# Redesigning a minibinder against a LicD family protein

The target was a LicD family protein from the Telluria group of bacteria, possibly a single domain of it. Its binding site combined an N-terminal strand, proline-containing loops and part of a helix, and exposed many nonpolar side chains.

Target sequence: MVIAMKKADFPPLWPPGIHAVTLDELQAVAVTPFLADARRAIIFASFKQWIQKLQSLHVHAILWIDGSFLTAKYGPDDIDCIMWNPSAGIDLTDEQKLNVRALTDRNTVGRRFHVDFYMEAPCPGEMLHRQAYFKGLFGFQHDGKTPKGFVELTI

Starting binder, 68 residues: MEKRELTEKEKQRIYAFAIPFLKLMAKNRDEEVKKKYGEAFEKLFPGFEMEYHEDDEGNPYVEVKPIN

Here is the predicted structure of the unmutated complex.
């Protein structure tokens, strides 16, 4: 098996397509191989905390993850993602509902967890259009022409 | 001795391991980086070795092959 790269800025870590991953698989590809990148370890640990807090409140969603975190760039600032159609548990206390609201507030999540996310909850008739938009945005490198991969995490 | 074939998941894991290494080597050839990644590779992918090379233009690449 031969692996080569040209002197490019930041090659993507996944081949073209949408790749379903677990947190462990995401870590194994985007964190573990970066032996000298303390920033990746920090932002992933923070991202994992955010996911665990959402799961403890029974928030379910599909996340599409992209950005420089899925490239060879050293020291990415955050993890970019789309949160699709989040739902929460039905028996939450008032305190738990406030926590869900804080954990789904873009500014709070960005400051606390270093996650830059957008929430997308389109009506069923708009779902195809919104997904096509983000497939176009995430599925290509910066040149807008070269396909690349991104990942999907179900929580 | 014949070695097992790599699965597609294993190939992707090896690719993702190699790319950060090749990026560092393309920026500045560093024997400490080469040693560190070589040792980590042996732990993560037992039964395989990663050999570092440069092409005619000085671009780094690796060959991953079974240990004989």
């Amino acid at each position: 098996m031969v692996i080569a790269m040209k002197k490019a800025d930041f090659p993507p870590l996944w081949p073209p397509g949408i790749h379903a991953v677990t947190l462990d698989e995401l870590q194994a590809v985007a964190v573990t191989p970066f032996l000298a990148d303390a920033r990746r370890a920090i932002i992933f640990a923070s991202f994992k905390q955010w996911i665990q807090k959402l799961q403890s409140l029974h928030v379910h969603a599909i996340l599409w993850i992209d950005g420089s975190f899925l490239t060879a760039k050293y020291g990415p600032d955050d993890i970019d993602c789309i949160m699709w159609n989040p739902s929460a548990g039905i028996d939450l206390t008032d305190e738990q509902k406030l926590n869900v609201r804080a954990l789904t507030d873009r500014n709070t999540v960005g400051r606390r967890f270093h996650v830059d996310f957008y929430m997308e909850a389109p009506c069923p008739g708009e779902m195809l259009h919104r997904q096509a938009y983000f497939k176009g945005l995430f599925g290509f490198q910066h040149d807008g022409k070269t396909p690349k991969g991104f990942v999907e995490l179900t929580i | 001795m014949e070695k097992r074939e790599l699965t597609e998941k294993e190939k992707q894991r090896i690719y993702a391991f190699a790319i950060p290494f090749l990026k560092l080597m393309a920026k500045n050839r560093d024997e400490e980086v080469k040693k560190k990644y070589g040792e980590a590779f042996e732990k993560l992918f037992p039964g395989f070795e990663m050999e570092y090379h440069e092409d005619d233009e000085g671009n780094p690449y690796v060959e991953v092959k079974p240990i004989n």

The binder's first helix lay across the site, touching target residues that included Ile3, Trp14, Val29, Pro33 and Tyr74. Its second helix met the loop around target Leu35, and its second strand paired with the backbone of target Met1 and Ile3.

All structures and outcomes here were computed, with each change judged by how a model rated the predicted interface. Each round made one or two replacements in the parent sequence, meaning the best binder so far, and was compared with it.

## Round 1: arginine 13 to phenylalanine, phenylalanine 17 to leucine

Changing arginine 13 to phenylalanine and phenylalanine 17 to leucine was predicted to be harmful. In the parent sequence, Arg13 grazed target Ala28 and Val29, while Phe17 rested on target Pro33. The variant could not be placed reliably. Aromatic rings stack well on proline, so losing that pairing may have mattered, but either replacement could have been responsible.

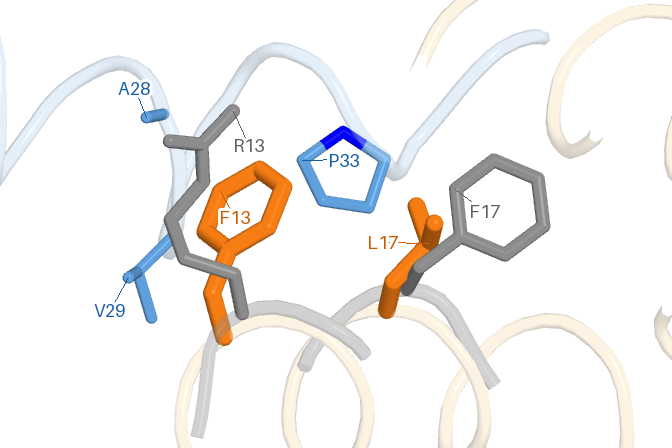
Arginine 13 to phenylalanine and phenylalanine 17 to leucine, overlaid on the parent pose near target Ala28, Val29 and Pro33, with old side chains gray, new ones orange and target residues blue. Here and below, any dashes link polar atoms that lie close in one sampled model; a bond that most other predictions lack is treated as absent in the text.

## Round 2: lysine 23 to alanine, proline 60 to glutamine

Lysine 23 to alanine with proline 60 to glutamine was predicted to be neutral, and the pair was not kept. Lys23 had touched target Met5 and Phe10 and hydrogen-bonded to the backbone of target Asp9; alanine reached only Met5. Binder position 60 stayed at the fringe of the interface, and binder Leu44 picked up target Thr32. The lysine's hydrogen bond was apparently dispensable.

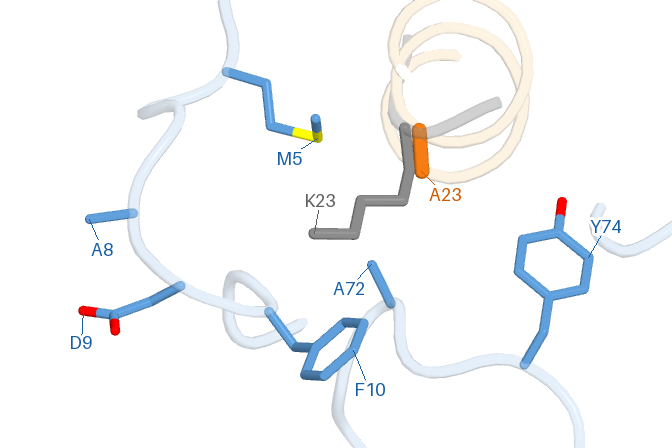
Lysine 23 to alanine, near target Met5, Asp9 and Phe10.

## Round 3: leucine 24 to arginine

Changing leucine 24 to arginine made the design less likely to bind, by the model. Leu24 had lain against target Tyr74, and the variant had no dependable binding pose. A long, charged side chain was probably a poor substitute for a compact nonpolar one beside that ring.

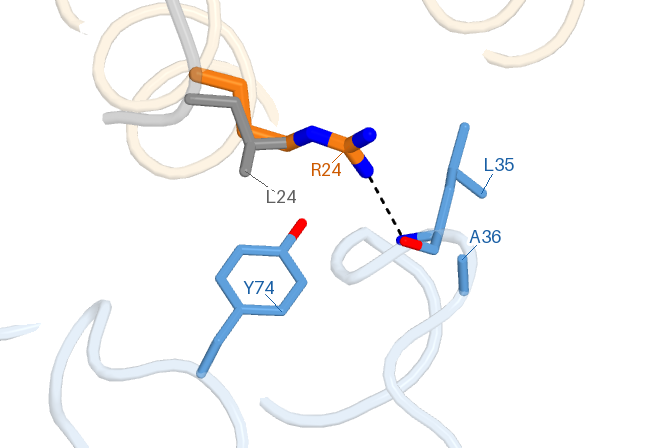
Leucine 24 to arginine, near target Leu35, Ala36 and Tyr74.

## Round 4: leucine 6 to arginine

Leucine 6 to arginine came out behind in the prediction. Leu6 sat in a binder loop and only brushed target Met1, yet the model could no longer settle on a complex. So slight a contact did not explain the result.

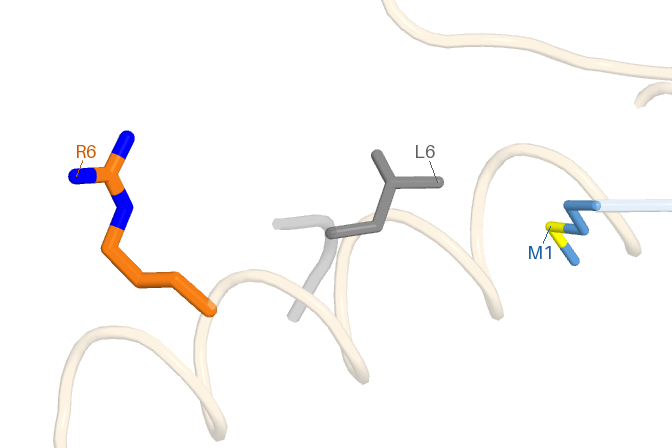
Leucine 6 to arginine, overlaid on the parent pose beside target Met1.

## Round 5: glutamine 12 to isoleucine, lysine 23 to methionine

With glutamine 12 changed to isoleucine and lysine 23 to methionine, computed binding went up sharply. Both positions lay on the first helix. Ile12 gave up glutamine's hydrogen bond to the backbone of target Leu13, kept target Trp14 and Val29, and added Pro15. Met23 lost target Asp9 and Phe10, kept Met5 and reached Ala72. Elsewhere, binder Leu44 met target Thr32 and binder Glu63 met target Val2.

Both replacements traded a hydrogen-bonding side chain for a nonpolar one. Polar groups must shed water to bond across an interface, so burying nonpolar surface may have been the better bargain. This round could not divide the credit, and both replacements entered the parent sequence.

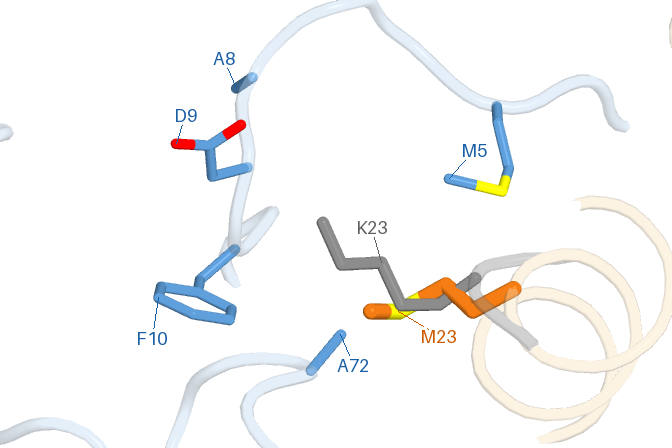
Lysine 23 to methionine, near target Met5, Asp9, Phe10 and Ala72.

## Round 6: arginine 13 to tryptophan, valine 62 to leucine

Arginine 13 to tryptophan with valine 62 to leucine was predicted to be strongly deleterious. Arg13 had been peripheral, whereas Val62, on the second strand, held target Ile3 through both backbone and side chain. No trustworthy pose emerged. Leucine favors strands less than valine does and may have disturbed the pairing, though the bulky tryptophan was also a plausible cause.

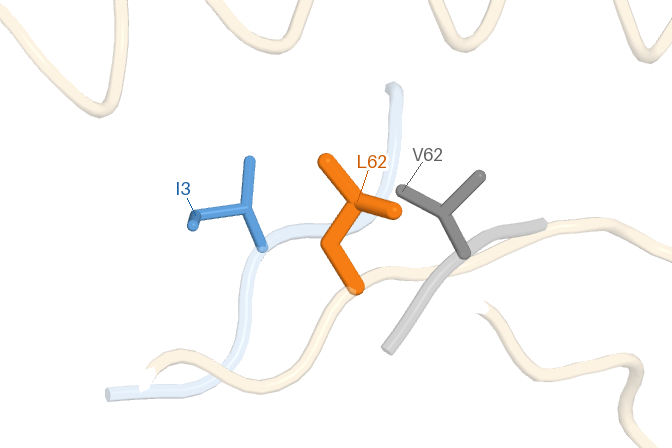
Valine 62 to leucine, beside target Ile3.

## Round 7: leucine 22 to phenylalanine, leucine 44 to valine

Changing leucine 22 to phenylalanine and leucine 44 to valine left the design far less likely to bind, by the model. Leu22 had fitted against target Ile3, Ala4 and Met5, and Leu44 against target Thr32. The variant's placement was uncertain, so crowding by the ring and the shorter reach of valine both remained conjectures.

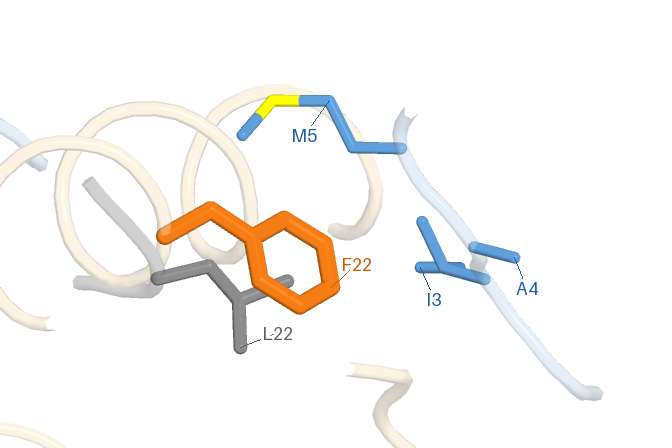
Leucine 22 to phenylalanine, beside target Ile3, Ala4 and Met5.

## Round 8: isoleucine 12 to glutamine, leucine 24 to glutamine

Isoleucine 12 to glutamine with leucine 24 to glutamine came out far behind in the prediction. Gln12 recovered its hydrogen bond to target Leu13 and stayed on Trp14, but lost Pro15 and Val29. Gln24 hydrogen-bonded to target Tyr74 in place of leucine's packing, while the backbone of binder Pro20 lost its bond to that tyrosine. The new polar contacts seemingly failed to repay the lost nonpolar ones.

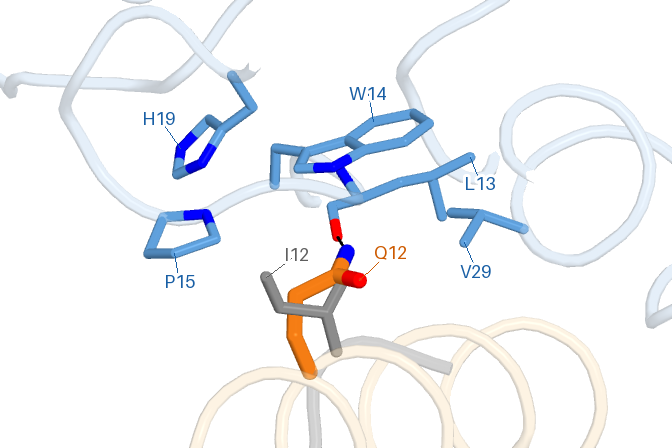
Isoleucine 12 to glutamine, near target Leu13, Trp14, Pro15 and Val29.

## Round 9: isoleucine 12 to threonine

When isoleucine 12 was changed to threonine, computed binding went down. Threonine retained target Trp14 and Val29 but fell short of Pro15. It branches like isoleucine but is smaller and more polar, so this single replacement suggested that fuller nonpolar coverage of the patch mattered in its own right.

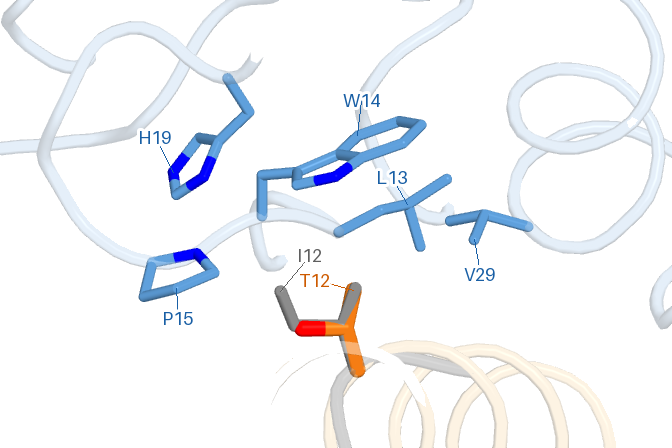
Isoleucine 12 to threonine, near target Trp14, Pro15 and Val29.

## Round 10: alanine 40 to tryptophan

Alanine 40 to tryptophan was predicted to be very harmful. On the second helix, Ala40 had scarcely reached target Leu35, whereas tryptophan spread over target Thr32, Pro33 and Leu35. However, target Tyr74 lost its hydrogen bond with binder Pro20 and its packing with binder Leu24, and binder Tyr37 lost its bond to the Leu35 backbone. The large ring probably gained its contacts by displacing others.

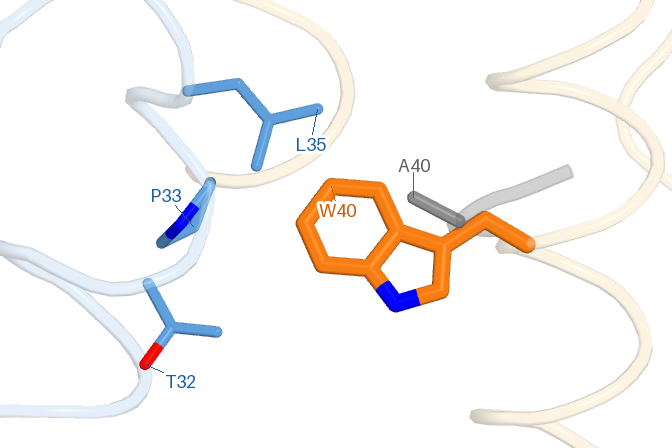
Alanine 40 to tryptophan, near target Thr32, Pro33 and Leu35.

## Round 11: tyrosine 15 to arginine

Changing tyrosine 15 to arginine left computed binding about level, so the parent sequence stood. Tyr15 had leaned on target Ile3, while arginine instead hydrogen-bonded to the backbone of target Pro12 and Leu13. The bond from binder Pro20 to target Tyr74 disappeared. Arginine suits exposed backbone carbonyls, and the gains and losses may have cancelled.

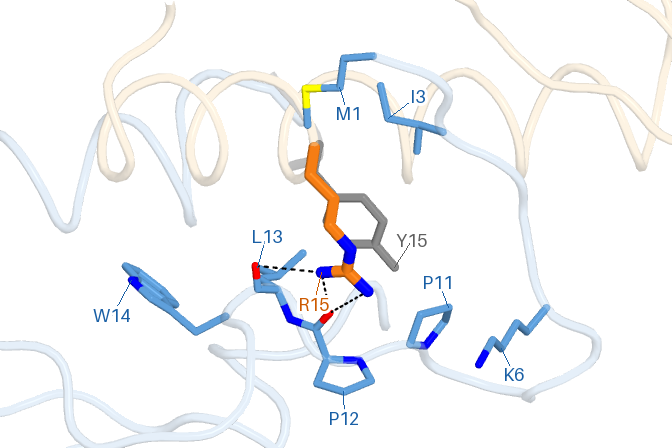
Tyrosine 15 to arginine, near target Ile3, Pro12 and Leu13.

## Round 12: methionine 23 to arginine, leucine 24 to lysine

With methionine 23 changed to arginine and leucine 24 to lysine, computed binding fell steeply. Arg23 behaved like the original lysine, touching target Met5 and Phe10 and bonding to the Asp9 backbone while missing Ala72. Lys24 still lay against target Tyr74, but binder Pro20 lost its bond to that residue, and binder Tyr37 exchanged a bond to target Leu35 for one to Tyr74. Placing adjacent positive charges on a largely nonpolar surface was a likely cost.

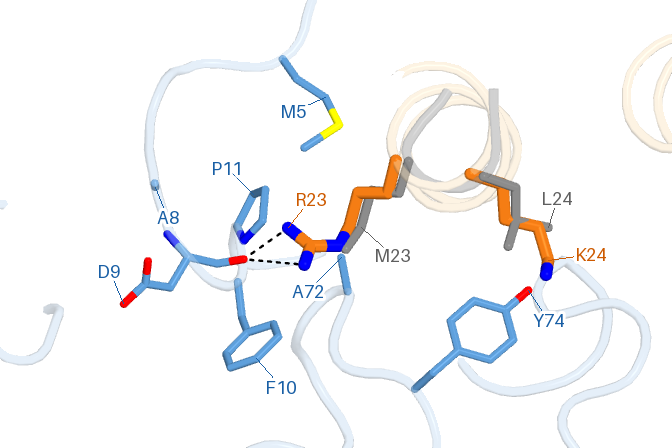
Methionine 23 to arginine and leucine 24 to lysine, near target Met5, Asp9, Phe10, Ala72 and Tyr74.

## Round 13: lysine 9 to leucine

Lysine 9 to leucine was predicted to be strongly deleterious. Lys9, early in the first helix, had formed a salt bridge with target Glu25. Leucine touched the glutamate but could not complement its charge, and binder Pro20 also lost its packing with target Pro33 and its bond to Tyr74. This edge of the site appeared to need a charged partner.

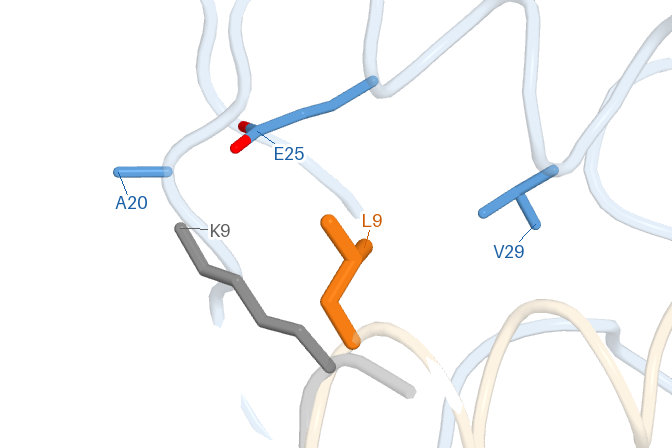
Lysine 9 to leucine, near target Ala20, Glu25 and Val29.

## Round 14: tyrosine 61 to threonine, valine 64 to phenylalanine

Tyrosine 61 to threonine with valine 64 to phenylalanine was predicted to be harmless but no better, and was not carried forward. Thr61 kept target Ala4 and lost Val2. Phe64 preserved the backbone bond to target Met1 and reached Ile3, which binder Val62 stopped packing against. The strand perhaps tolerated the changes because its backbone pairing survived. Binder Pro20 again lost its bond to target Tyr74, suggesting that this loss alone did not explain the earlier steep declines.

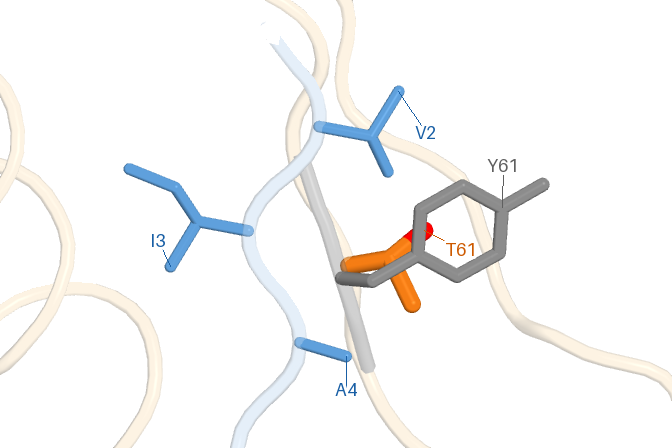
Tyrosine 61 to threonine, beside target Val2, Ile3 and Ala4.

## Round 15: proline 20 to alanine

Proline 20 to alanine came out far ahead in the prediction and joined the parent sequence. Alanine kept target Pro33 and Phe34 and the backbone hydrogen bond to Tyr74, although it no longer packed against that tyrosine. The gains appeared along the first helix, where binder Arg13, Ala16 and Ile19 settled against target Ala28, Pro33 and Ile3, respectively.

Proline lacks the amide hydrogen that a regular helix uses, whereas alanine is an excellent helix former. The replacement plausibly let the whole helix seat more closely.

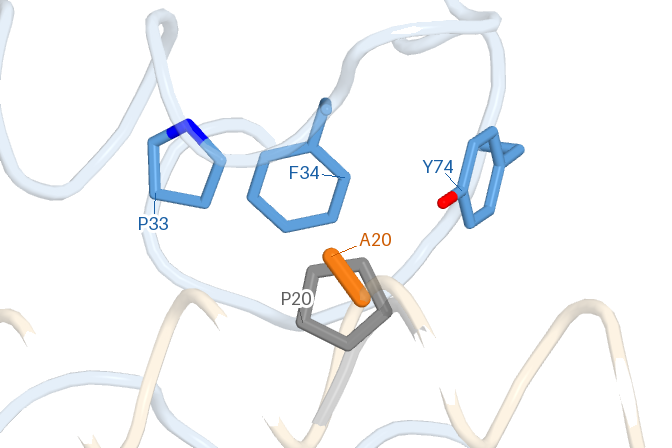
Proline 20 to alanine, near target Pro33, Phe34 and Tyr74.

## Round 16: alanine 20 to tyrosine, glutamate 63 to alanine

Changing alanine 20 to tyrosine and glutamate 63 to alanine made the design much less likely to bind, by the model. Tyr20 touched target Phe34 and Tyr74 but lost Pro33 and the backbone hydrogen bond, while Ala63 largely released target Val2. Binder Ala16 and Tyr37 lost interactions with target Pro33, and binder Leu24 left Tyr74. The pattern suggested that tyrosine wedged the surfaces apart, although its effect was not isolated.

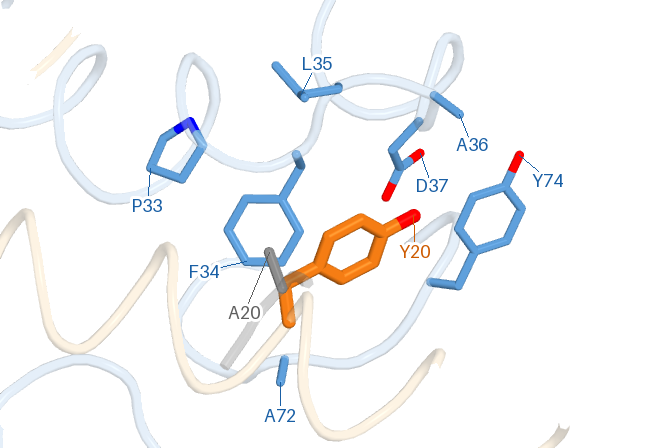
Alanine 20 to tyrosine, near target Pro33, Phe34 and Tyr74.

## Round 17: leucine 24 to tyrosine

Leucine 24 to tyrosine was predicted to be harmful. The new ring lay against target Ala36 instead of Tyr74, and binder Ala16 lost target Pro33. An aromatic side chain did not reproduce leucine's contact, which implied that shape mattered here as well as polarity.

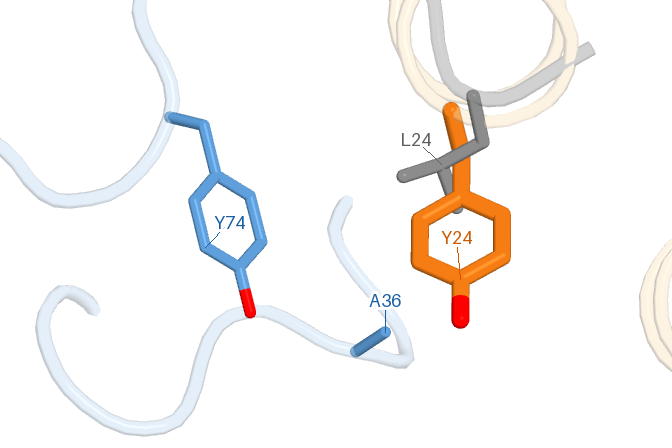
Leucine 24 to tyrosine, near target Ala36 and Tyr74.

## Round 18: alanine 18 to serine, methionine 23 to glutamate

After alanine 18 was changed to serine and methionine 23 to glutamate, computed binding went down. Ser18 still touched target Ile3. In this parent sequence Met23 contacted target Met5, Phe10, Ala72 and Tyr74, and glutamate kept all but Ala72. Binder Ala16 also slipped off target Pro33. Both replacements put polar groups against nonpolar neighbors, so either may have paid a price for shedding water.

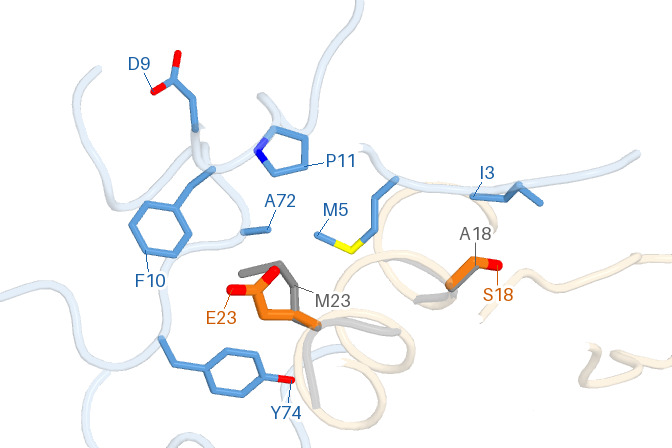
Alanine 18 to serine and methionine 23 to glutamate, near target Ile3, Met5, Phe10, Ala72 and Tyr74.

## Round 19: leucine 24 to glutamine

Leucine 24 to glutamine, now made alone, came out behind in the prediction. Glutamine only skimmed target Ala36 and Tyr74. Binder Ala20 and Tyr37 both lost hydrogen bonds to Tyr74, and Tyr37 also lost its bond to the backbone of target Pro33. Leucine's packing may have helped hold the target tyrosine where these neighbors could reach it.

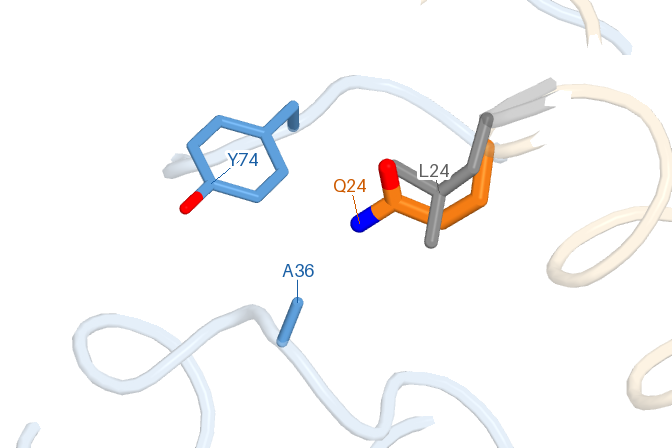
Leucine 24 to glutamine, near target Ala36 and Tyr74.

## The final design

The best design was the one from round 15, carrying glutamine 12 to isoleucine, proline 20 to alanine and lysine 23 to methionine. It came out far ahead of the starting binder in the prediction, with a confidently modelled interface.

Final binder: MEKRELTEKEKIRIYAFAIAFLMLMAKNRDEEVKKKYGEAFEKLFPGFEMEYHEDDEGNPYVEVKPIN

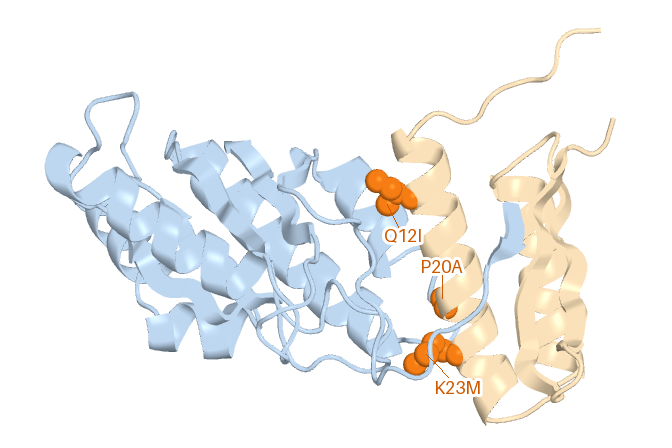
The whole final complex, with the target pale blue, the binder pale orange and the side chains that differ from the start as orange spheres.

## What this target wanted from a binder

The predictions favored a first helix with a closely fitting nonpolar face. That meant isoleucine at binder position 12 against target Trp14, Pro15 and Val29, a small helix-forming alanine at 20 against target Pro33 and Phe34, and leucine at 24 against target Tyr74. Methionine at 23 appeared to suit the patch around target Met5 and Ala72, although it was never tested alone. At position 9 they favored lysine, whose positive charge faced target Glu25.

The best models also kept binder Phe17 on target Pro33, binder Leu22 on target Ile3 to Met5, and binder Tyr37 hydrogen-bonded to the loop around target Leu35. Binder positions 62 and 64 paired with the target's N-terminal backbone, while the side chains at 15, 61 and 64 showed some freedom.

The predictions disfavored proline at binder position 20, tryptophan at 40, arginine at 6, and the polar, charged or aromatic alternatives tried at 12 or 24. Paired replacements also cautioned against extra bulk at 13, 20, 22 and 62. Added contacts or hydrogen bonds did not raise computed binding when they came at the expense of the surrounding fit.